The target is an RHS repeat domain-containing protein from Vibrio parahaemolyticus.

Target sequence: GKVTQVLYKDTGDVYRVSDPRSRLTYYSYNGFGEVTQVRSPDTGTTDITYDEAGNVATRKTAKGQTTSYSYDALNRIIEASSGVAGESPILYGYDEATSPYGIGRLTSVDDGNGVRRFGYTP

Starting binder sequence: GSEELLREVAEVLRQMLEARGAEASVEVRKDSIEVSVDGGRVVIDLEDFPDILLILEEAKDPEMKEMLILDLAREMHKEVNRELAAQQ

Co-folded model of the target and the binder:
């Protein structure tokens, strides 16, 4: 039968059960309500840090691999980089003149294997 | 799909609000997320987050999806707090 998602709060931790197969992801929070750790069956345990603007700055795995995220002056994500040799960062482009009506909008995503481009209507 | 991802965002947002002792509910609608917190009400227009929603829909990597869900929930949390303060 159908399974309703059930989320429980205990001792400062929150977890989520996904329908139809239960998969528990747990979130840990600091005293300011910011998520500082994710425990996921898909991604394992990771620690989260934030920049001064409150954007997610890094994810660090238990093995010490760190993905870093960069943002422009408008707090829009522009780069996600693992720092692993040979791995391409994901680059996010905005306002590119080649994109129809793209000013103020996401206009490209480059994941190292290809570039997806987005154009808009008025 | 996208609705499932938005429901994950909404639940993280709800937990962020409740982590500081508030009583909160968060409902996903077609074009908005509706937040009730300690008797205040905020409607978040999804059109205010078009780029991050597109990035989230296009992400294939589970770790990137998790980061984007958390980042979007944090941005919405900031908007909720700003709107509630303005209602004072």
């Amino acid at each position: 039968g159908k399974v309703t998602q059930v989320l429980y709060k205990d001792t400062g931790d929150v977890y989520r059960v996904s329908d139809p197969r239960s998969r528990l992801t747990y979130y840990s929070y600091n005293g300011f309500g910011e998520v500082t750790q994710v425990r996921s069956p898909d991604t394992g345990t990771t620690d989260i840090t934030y920049d001064e603007a409150g954007n997610v700055a890094t994810r660090k795995t238990a093995k010490g691999q760190t993905t870093s995220y960069s943002y422009d002056a408008l707090n829009r994500i522009i780069e996600a980089s693992s720092g692993v040799a040979g791995e391409s960062p994901i680059l996010y482009g905005y306002d590119e003149a080649t994109s129809p009506y793209g000013i103020g909008r996401l206009t490209s995503v480059d994941d190292g294997n290809g570039v997806r481009r987005f154009g808009y209507t008025p | 799909g996208s609705e499932e991802l938005l429901r994950e965002v909404a639940e993280v947002l709800r937990q962020m609000l409740e982590a500081r002792g508030a009583e909160a509910s968060v409902e996903v609608r077609k074009d908005s997320i509706e937040v009730s917190v300690d008797g205040g009400r905020v409607v978040i227009d999804l059109e205010d987050f078009p780029d991050i929603l597109l990035i989230l829909e296009e992400a294939k990597d589970p770790e990137m999806k998790e980061m984007l869900i958390l980042d979007l929930a944090r941005e919405m949390h900031k908007e909720v707090n700003r709107e509630l303060a303005a209602q004072q």

All structures and binding effects described here come from computation rather than measurement.

In the starting design, the first parent, binder Glu63 forms a salt bridge with target Arg59 and packs against Thr43, while binder Lys78 grazes target Ala53. Both lie in helix 3. Is E63D+K78Y a stronger or weaker binder than its parent?

Prediction: Much weaker, with no reliable pose. The shorter Asp may struggle to reach Arg59, though the bulky Tyr could also be responsible.

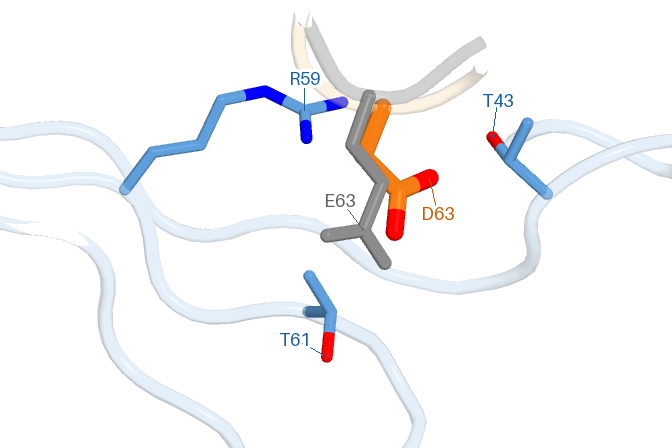
E63D beside target Thr43, Arg59 and Thr61, with the old side chain gray, the new one orange and target residues blue. Dashes in these pictures mark polar contacts in a single prediction; the text goes by what most predictions agree on, which may be fewer bonds.

Binder Arg20, in helix 1, brushes target Phe32, and binder Ile55, in helix 2, rests on target Tyr92 and Leu106. Does R20M+I55A cost anything in binding?

Prediction: Yes, a great deal, and the binder has no dependable placement. Ala probably leaves a hydrophobic patch underfilled, but its effect cannot be separated from that of Met20.

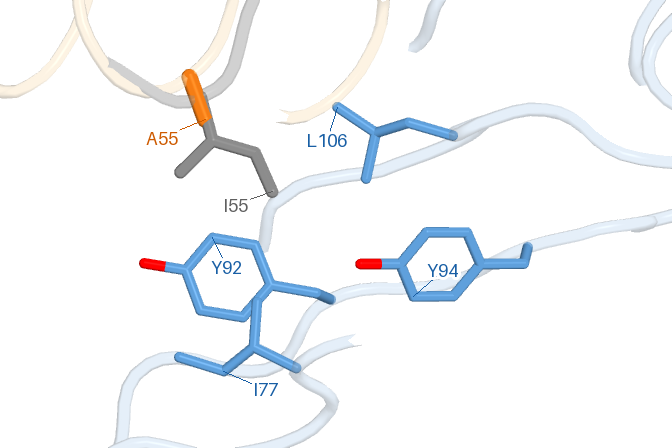
I55A, overlaid on the parent's pose, with target Ile77, Tyr92, Tyr94 and Leu106.

Binder Leu54, in helix 2, packs against target Leu106 and Phe118, and binder Lys78 lightly touches target Ala53. Evaluate L54M+K78Q: better binder, worse binder, or equivalent?

Prediction: Far worse, with no settled binding mode. Flexible Met may fit less snugly than branched Leu, or losing the Lys charge may matter.

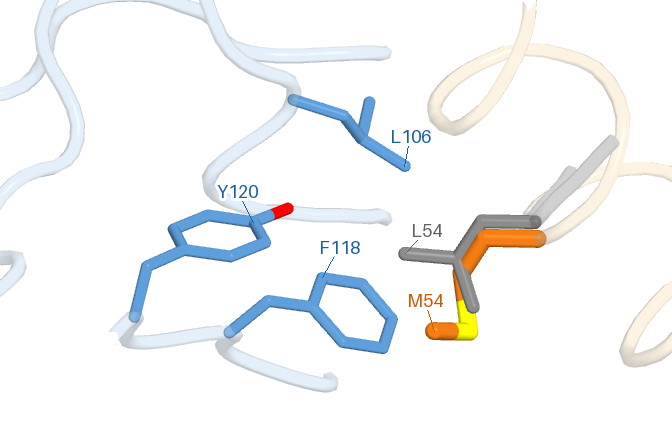
L54M, overlaid on the parent's pose, with target Leu106, Phe118 and Tyr120.

Binder Glu8, in helix 1, has no lasting contact with the target. If the E8F variant were made, would it lose its grip?

Prediction: Yes, its grip would loosen, and its pose is uncertain. The contacts do not explain why a large aromatic ring is unwelcome here.

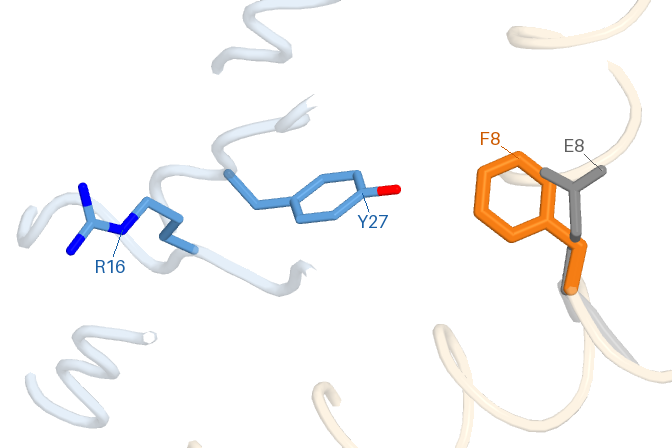
E8F near target Arg16 and Tyr27.

Binder Gln15 and Arg20, in helix 1, skim target Tyr29 and Phe32, respectively. Binder Met67, in helix 3, packs against target Val56, Arg59 and Tyr69. Assess whether Q15N+R20Q+M67F damages binding.

Prediction: It doesn't; binding improves. Asn15 settles against Tyr29, and Gln20 brushes target Gly31. Phe67 keeps Val56 and Tyr69 and trades Arg59 for target Ile77. Closer packing may help, but no single mutation can take the credit. This variant becomes the parent.

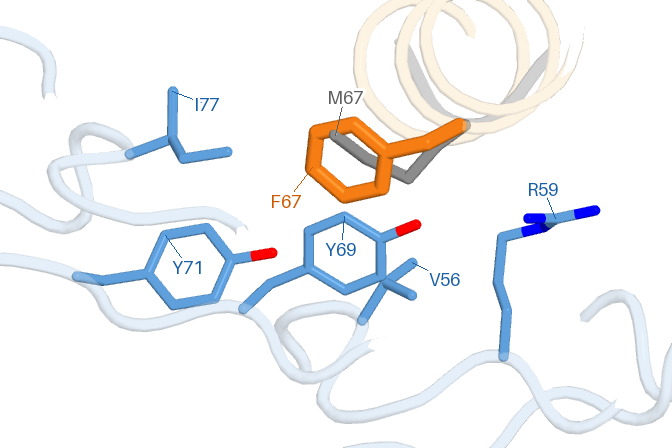
M67F among target Val56, Arg59, Tyr69, Tyr71 and Ile77.

Binder Ile55 sits on target Tyr92 and Leu106, and binder Met64, in helix 3, on target Ala80 and Tyr92. Farther along helix 3, Arg74 forms a salt bridge with target Glu34, packs against Tyr50 and Gly54, and hydrogen-bonds to the Gly54 backbone. Does I55V+M64V+R74A strengthen binding?

Prediction: No, binding gets much weaker, and no convincing pose emerges. Every side chain shrinks, probably thinning the packing around Tyr92, and Ala cannot replace the polar bonds of Arg.

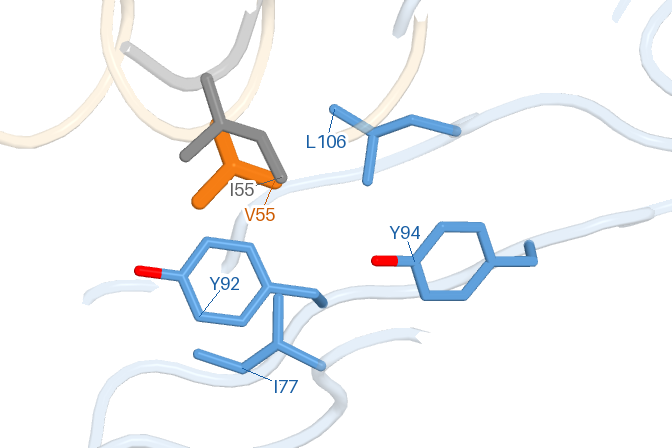
I55V with target Ile77, Tyr92, Tyr94 and Leu106.

Binder Glu18 lies in helix 1 and makes no consistent target contact. Is E18P a stronger or weaker binder than the parent?

Prediction: Much weaker, with no trustworthy placement. Pro lacks the backbone hydrogen that a helix needs for bonding, so it likely distorts helix 1. Even a residue that touches nothing can support those that do.

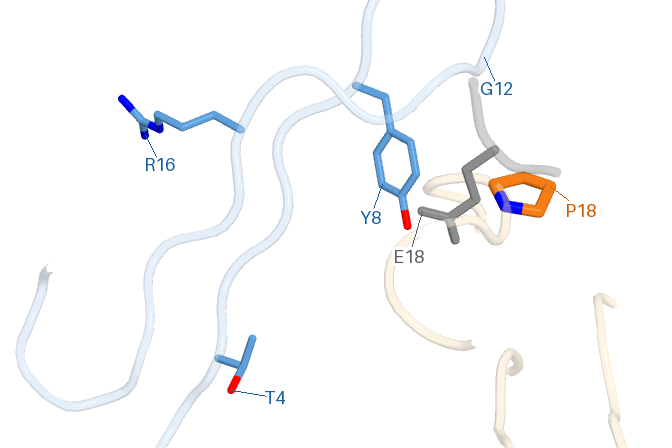
E18P with target Thr4, Tyr8, Gly12 and Arg16.

Binder Glu58, in helix 2, pairs with target Arg116 and leans on Phe118. Binder Glu66, in helix 3, pairs with target Arg59, hydrogen-bonds to Thr43 and Thr46, and touches Val38. Binder Arg74 bonds to target Glu34 and the Gly54 backbone. Does E58Q+E66S+R74W cost anything in binding?

Prediction: Yes, the loss is large, and the pose is unresolved. None of the replacements can form a salt bridge, a plausible cause, although their separate effects are unknown.

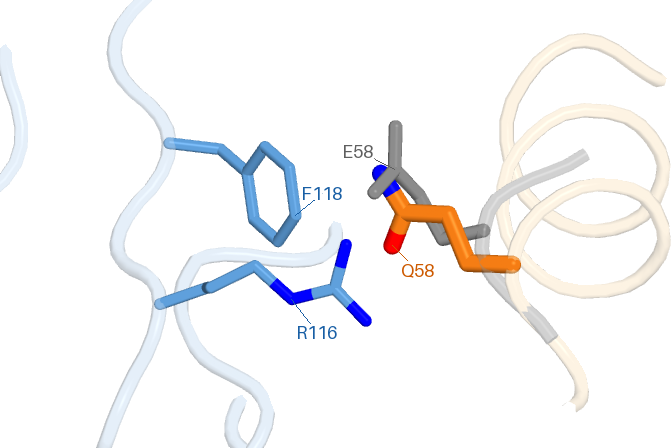
E58Q, overlaid on the parent's pose, with target Arg116 and Phe118.

In the current parent, binder Glu8 hydrogen-bonds to target Tyr27, while binder Glu75, in helix 3, has no steady partner. Evaluate E8L+E75Q: better binder, worse binder, or equivalent?

Prediction: Better binder. Neither new side chain holds a persistent contact, but binder Pro62 now meets target Asp42, and binder Glu63 gains hydrogen bonds to target Thr67 and the Arg59 backbone. The benefit may be indirect, perhaps from reduced negative charge, though removing Glu8 did not help in E8F. Both mutations are carried forward.

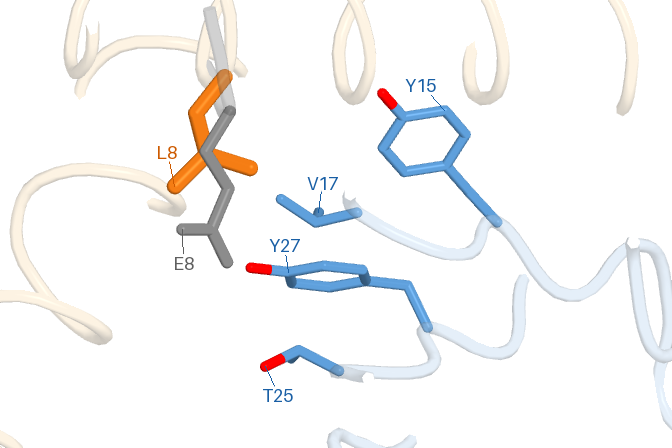
E8L with target Tyr15, Val17, Thr25 and Tyr27.

In helix 1, binder Asn15 packs against target Tyr15 and Tyr29, and binder Met16 against target Tyr29 and Gly33. Binder Arg74 lies against target Tyr50 and Gly54, hydrogen-bonding to Asn55 and the Gly54 backbone. Would N15Q+M16L+R74H lose its grip?

Prediction: Yes, its grip would loosen sharply, and the pose shifts. Gln15 makes only glancing contacts, and Leu16 keeps Tyr29 but loses Gly33. His74 touches target Glu34 and hydrogen-bonds to Tyr50, giving up the bonds to Gly54 and Asn55. His may be too short for that loop, but the weaker helix 1 packing could matter too.

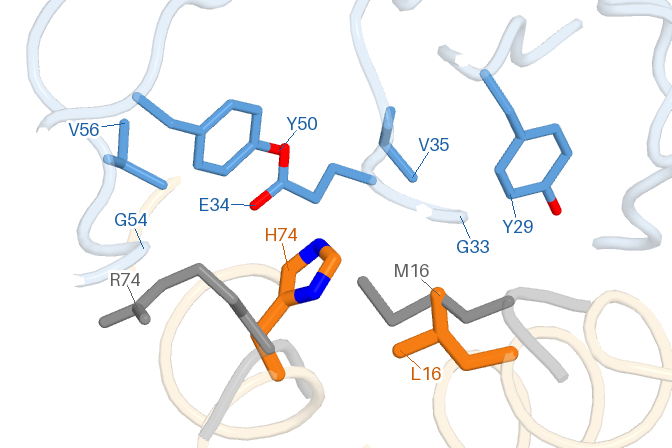
R74H and M16L with target Tyr29, Gly33, Glu34, Val35, Tyr50, Gly54 and Val56.

Binder Asp71, in helix 3, only just reaches target Val56 and Tyr71. Assess whether D71Q damages binding.

Prediction: It doesn't; binding improves. Gln71 packs against target Asn55 and Tyr71 and hydrogen-bonds to Asn55 and the Val56 backbone. Binder Phe67 also gains target Tyr71, and binder Leu70 gains target Tyr27, though some contacts elsewhere lapse. The longer, neutral amide probably helps because it has more reach and can donate hydrogen bonds as well as accept them. This variant is the new parent.

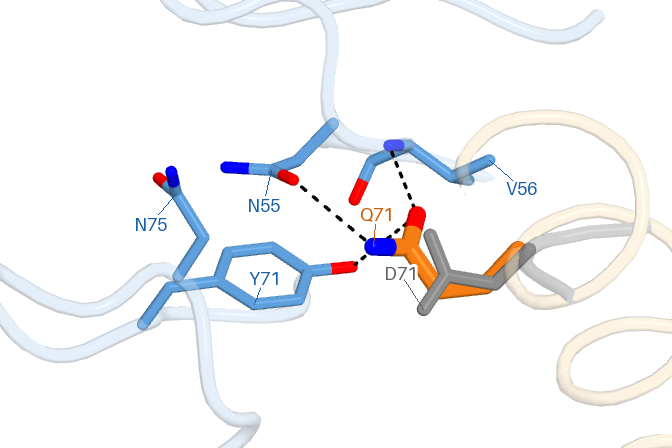
D71Q with target Asn55, Val56, Tyr71 and Asn75.

Binder Leu8 grazes target Gln5 and Tyr27. In helix 2, binder Pro50 rests on target Arg105, while binder Asp51 forms a salt bridge with Arg105, hydrogen-bonds to the Leu106 backbone and packs against Tyr94. Does L8Q+P50A+D51N strengthen binding?

Prediction: No, binding is much weaker, and the binder adopts a different pose. Gln8 and Ala50 have no stable contacts. Asn51 lands against target Tyr71, Arg76 and Ile77, bonding to the backbone of Asn75 and Ile77. Losing the charge pair with Arg105 may unmoor helix 2, though D51N is not tested alone.

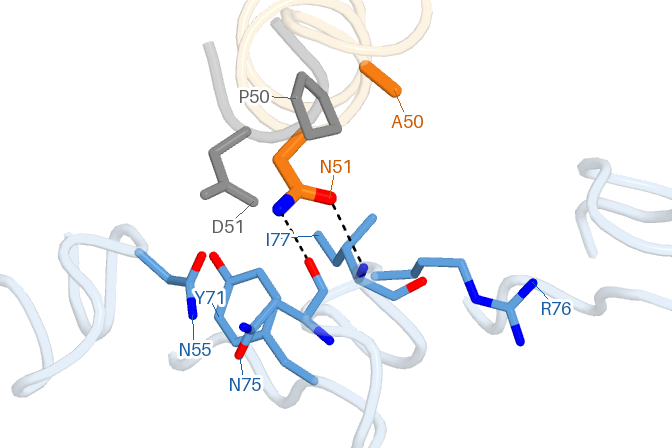
D51N and P50A, with the parent laid onto the new pose, beside target Asn55, Tyr71, Asn75, Arg76 and Ile77.

Binder Leu56, in helix 2, has no regular target contact. Binder Gln71 hydrogen-bonds to target Asn55 and the Val56 backbone and packs against target Tyr71. Is L56V+Q71R a stronger or weaker binder than the parent?

Prediction: Much weaker. Binder Val56 still has no partner. Arg71 keeps the Asn55 bond and Tyr71 contact, but bonds to the backbone of target Asn75 in place of target Val56. Binder Asp51 also loses its salt bridge to target Arg105. Arg may be too long for this site, or Val, which favors helices less than Leu, may unsettle helix 2.

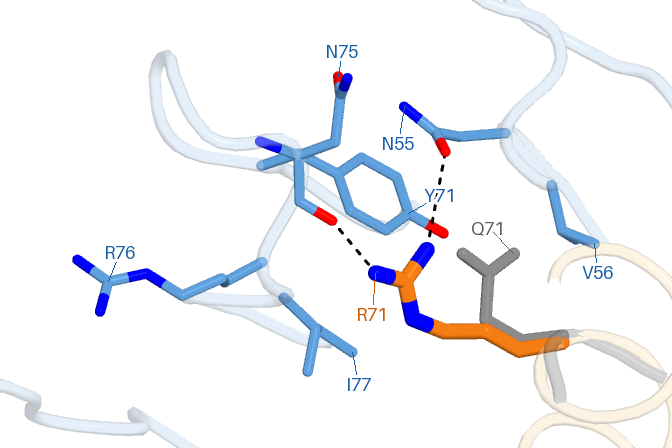
Q71R with target Asn55, Val56, Tyr71, Asn75, Arg76 and Ile77.

Binder Val12, in helix 1, sits against target Tyr27. Does V12Q cost anything in binding?

Prediction: Yes, binding declines. Gln12 keeps Tyr27 and adds a hydrogen bond to target Tyr29, but binder Leu70 loses target Val38 and Ile48, and binder Phe67 loses target Tyr71. The longer polar side chain seems to disturb the seating of helix 3, at a cost the new bond does not repay.

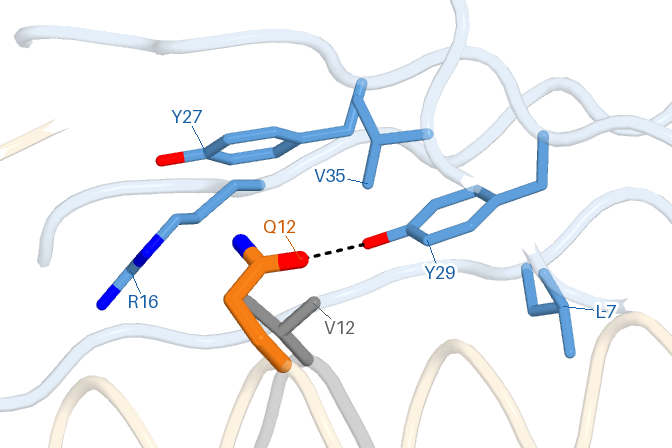
V12Q with target Leu7, Arg16, Tyr27, Tyr29 and Val35.

Binder Phe67 nestles among target Val56, Tyr69, Tyr71 and Ile77. Evaluate F67M: better binder, worse binder, or equivalent?

Prediction: About equivalent, so the parent keeps Phe. Met67 packs against target Val56, Arg59 and Tyr69, and binder Met64 gains target Ala80 and Tyr92, perhaps compensating for the lost ring. The site appears to accept either large hydrophobic residue, which suggests that the earlier gain from Q15N+R20Q+M67F need not have come from Phe.

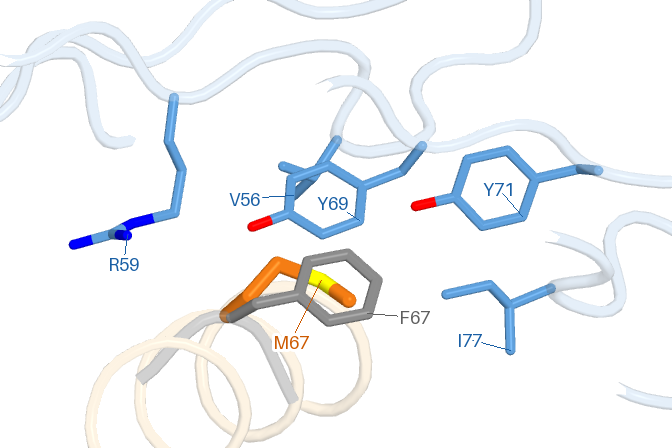
F67M among target Val56, Arg59, Tyr69, Tyr71 and Ile77.

Binder Gln20 skims the target loop from Gly31 to Gly33. Binder Glu66 forms a salt bridge with target Arg59, hydrogen-bonds to Thr43 and packs against Val38. Would Q20M+E66Y lose its grip?

Prediction: Yes, severely, and no credible pose remains. Tyr lacks the charge to pair with Arg59 and may crowd the site. Met20 could also contribute, since the other variant carrying it fared badly too.

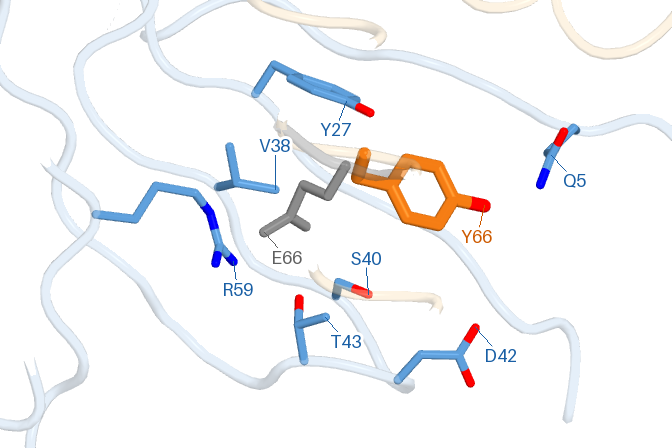
E66Y, overlaid on the parent's pose, with target Gln5, Tyr27, Val38, Ser40, Asp42, Thr43 and Arg59.

The best design overall carries E8L+Q15N+R20Q+M67F+D71Q+E75Q. It is predicted to bind far better than the starting design, with a confidently modelled interface.

Final binder sequence: GSEELLRLVAEVLRNMLEAQGAEASVEVRKDSIEVSVDGGRVVIDLEDFPDILLILEEAKDPEMKEFLILQLARQMHKEVNRELAAQQ

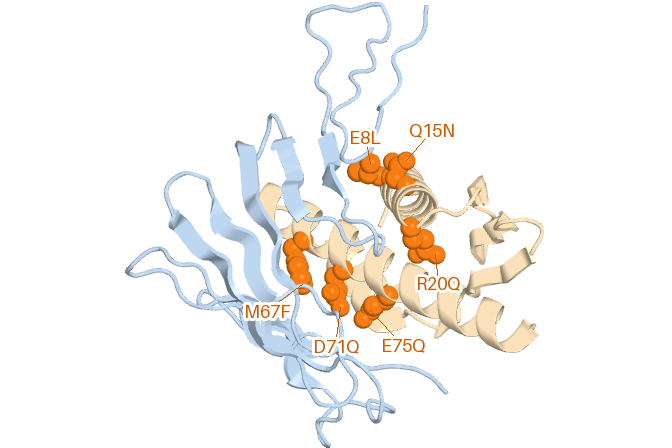
The final complex, with the target pale blue, the binder pale orange and side chains that differ from the start as orange spheres.

The predictions favor a binder that covers the target's hydrophobic strand surfaces and matches the charges around them. Helix 3 carries much of the interface: Phe or Met at 67 against target Val56 and Tyr69, Leu70 against target Tyr27, Val35, Val38 and Ile48, and a neutral Gln71 bonding to target Asn55 and the Val56 backbone. Helix 2 places hydrophobic Leu54 and Ile55 over target Tyr92, Leu106 and Phe118. Helix 1 sets compact Val12 on target Tyr27, with Asn15 and Met16 on Tyr29.

The favored charge pairs are binder Asp51 with target Arg105, binder Glu58 with target Arg116, binder Glu63 and Glu66 with target Arg59, and binder Arg74 with target Glu34. The predictions argue against removing or shortening these charged side chains, or shrinking Ile55, though that evidence comes from combined mutations. Single mutations point more directly to avoiding Phe at binder position 8, Gln at 12 and helix-breaking Pro at 18.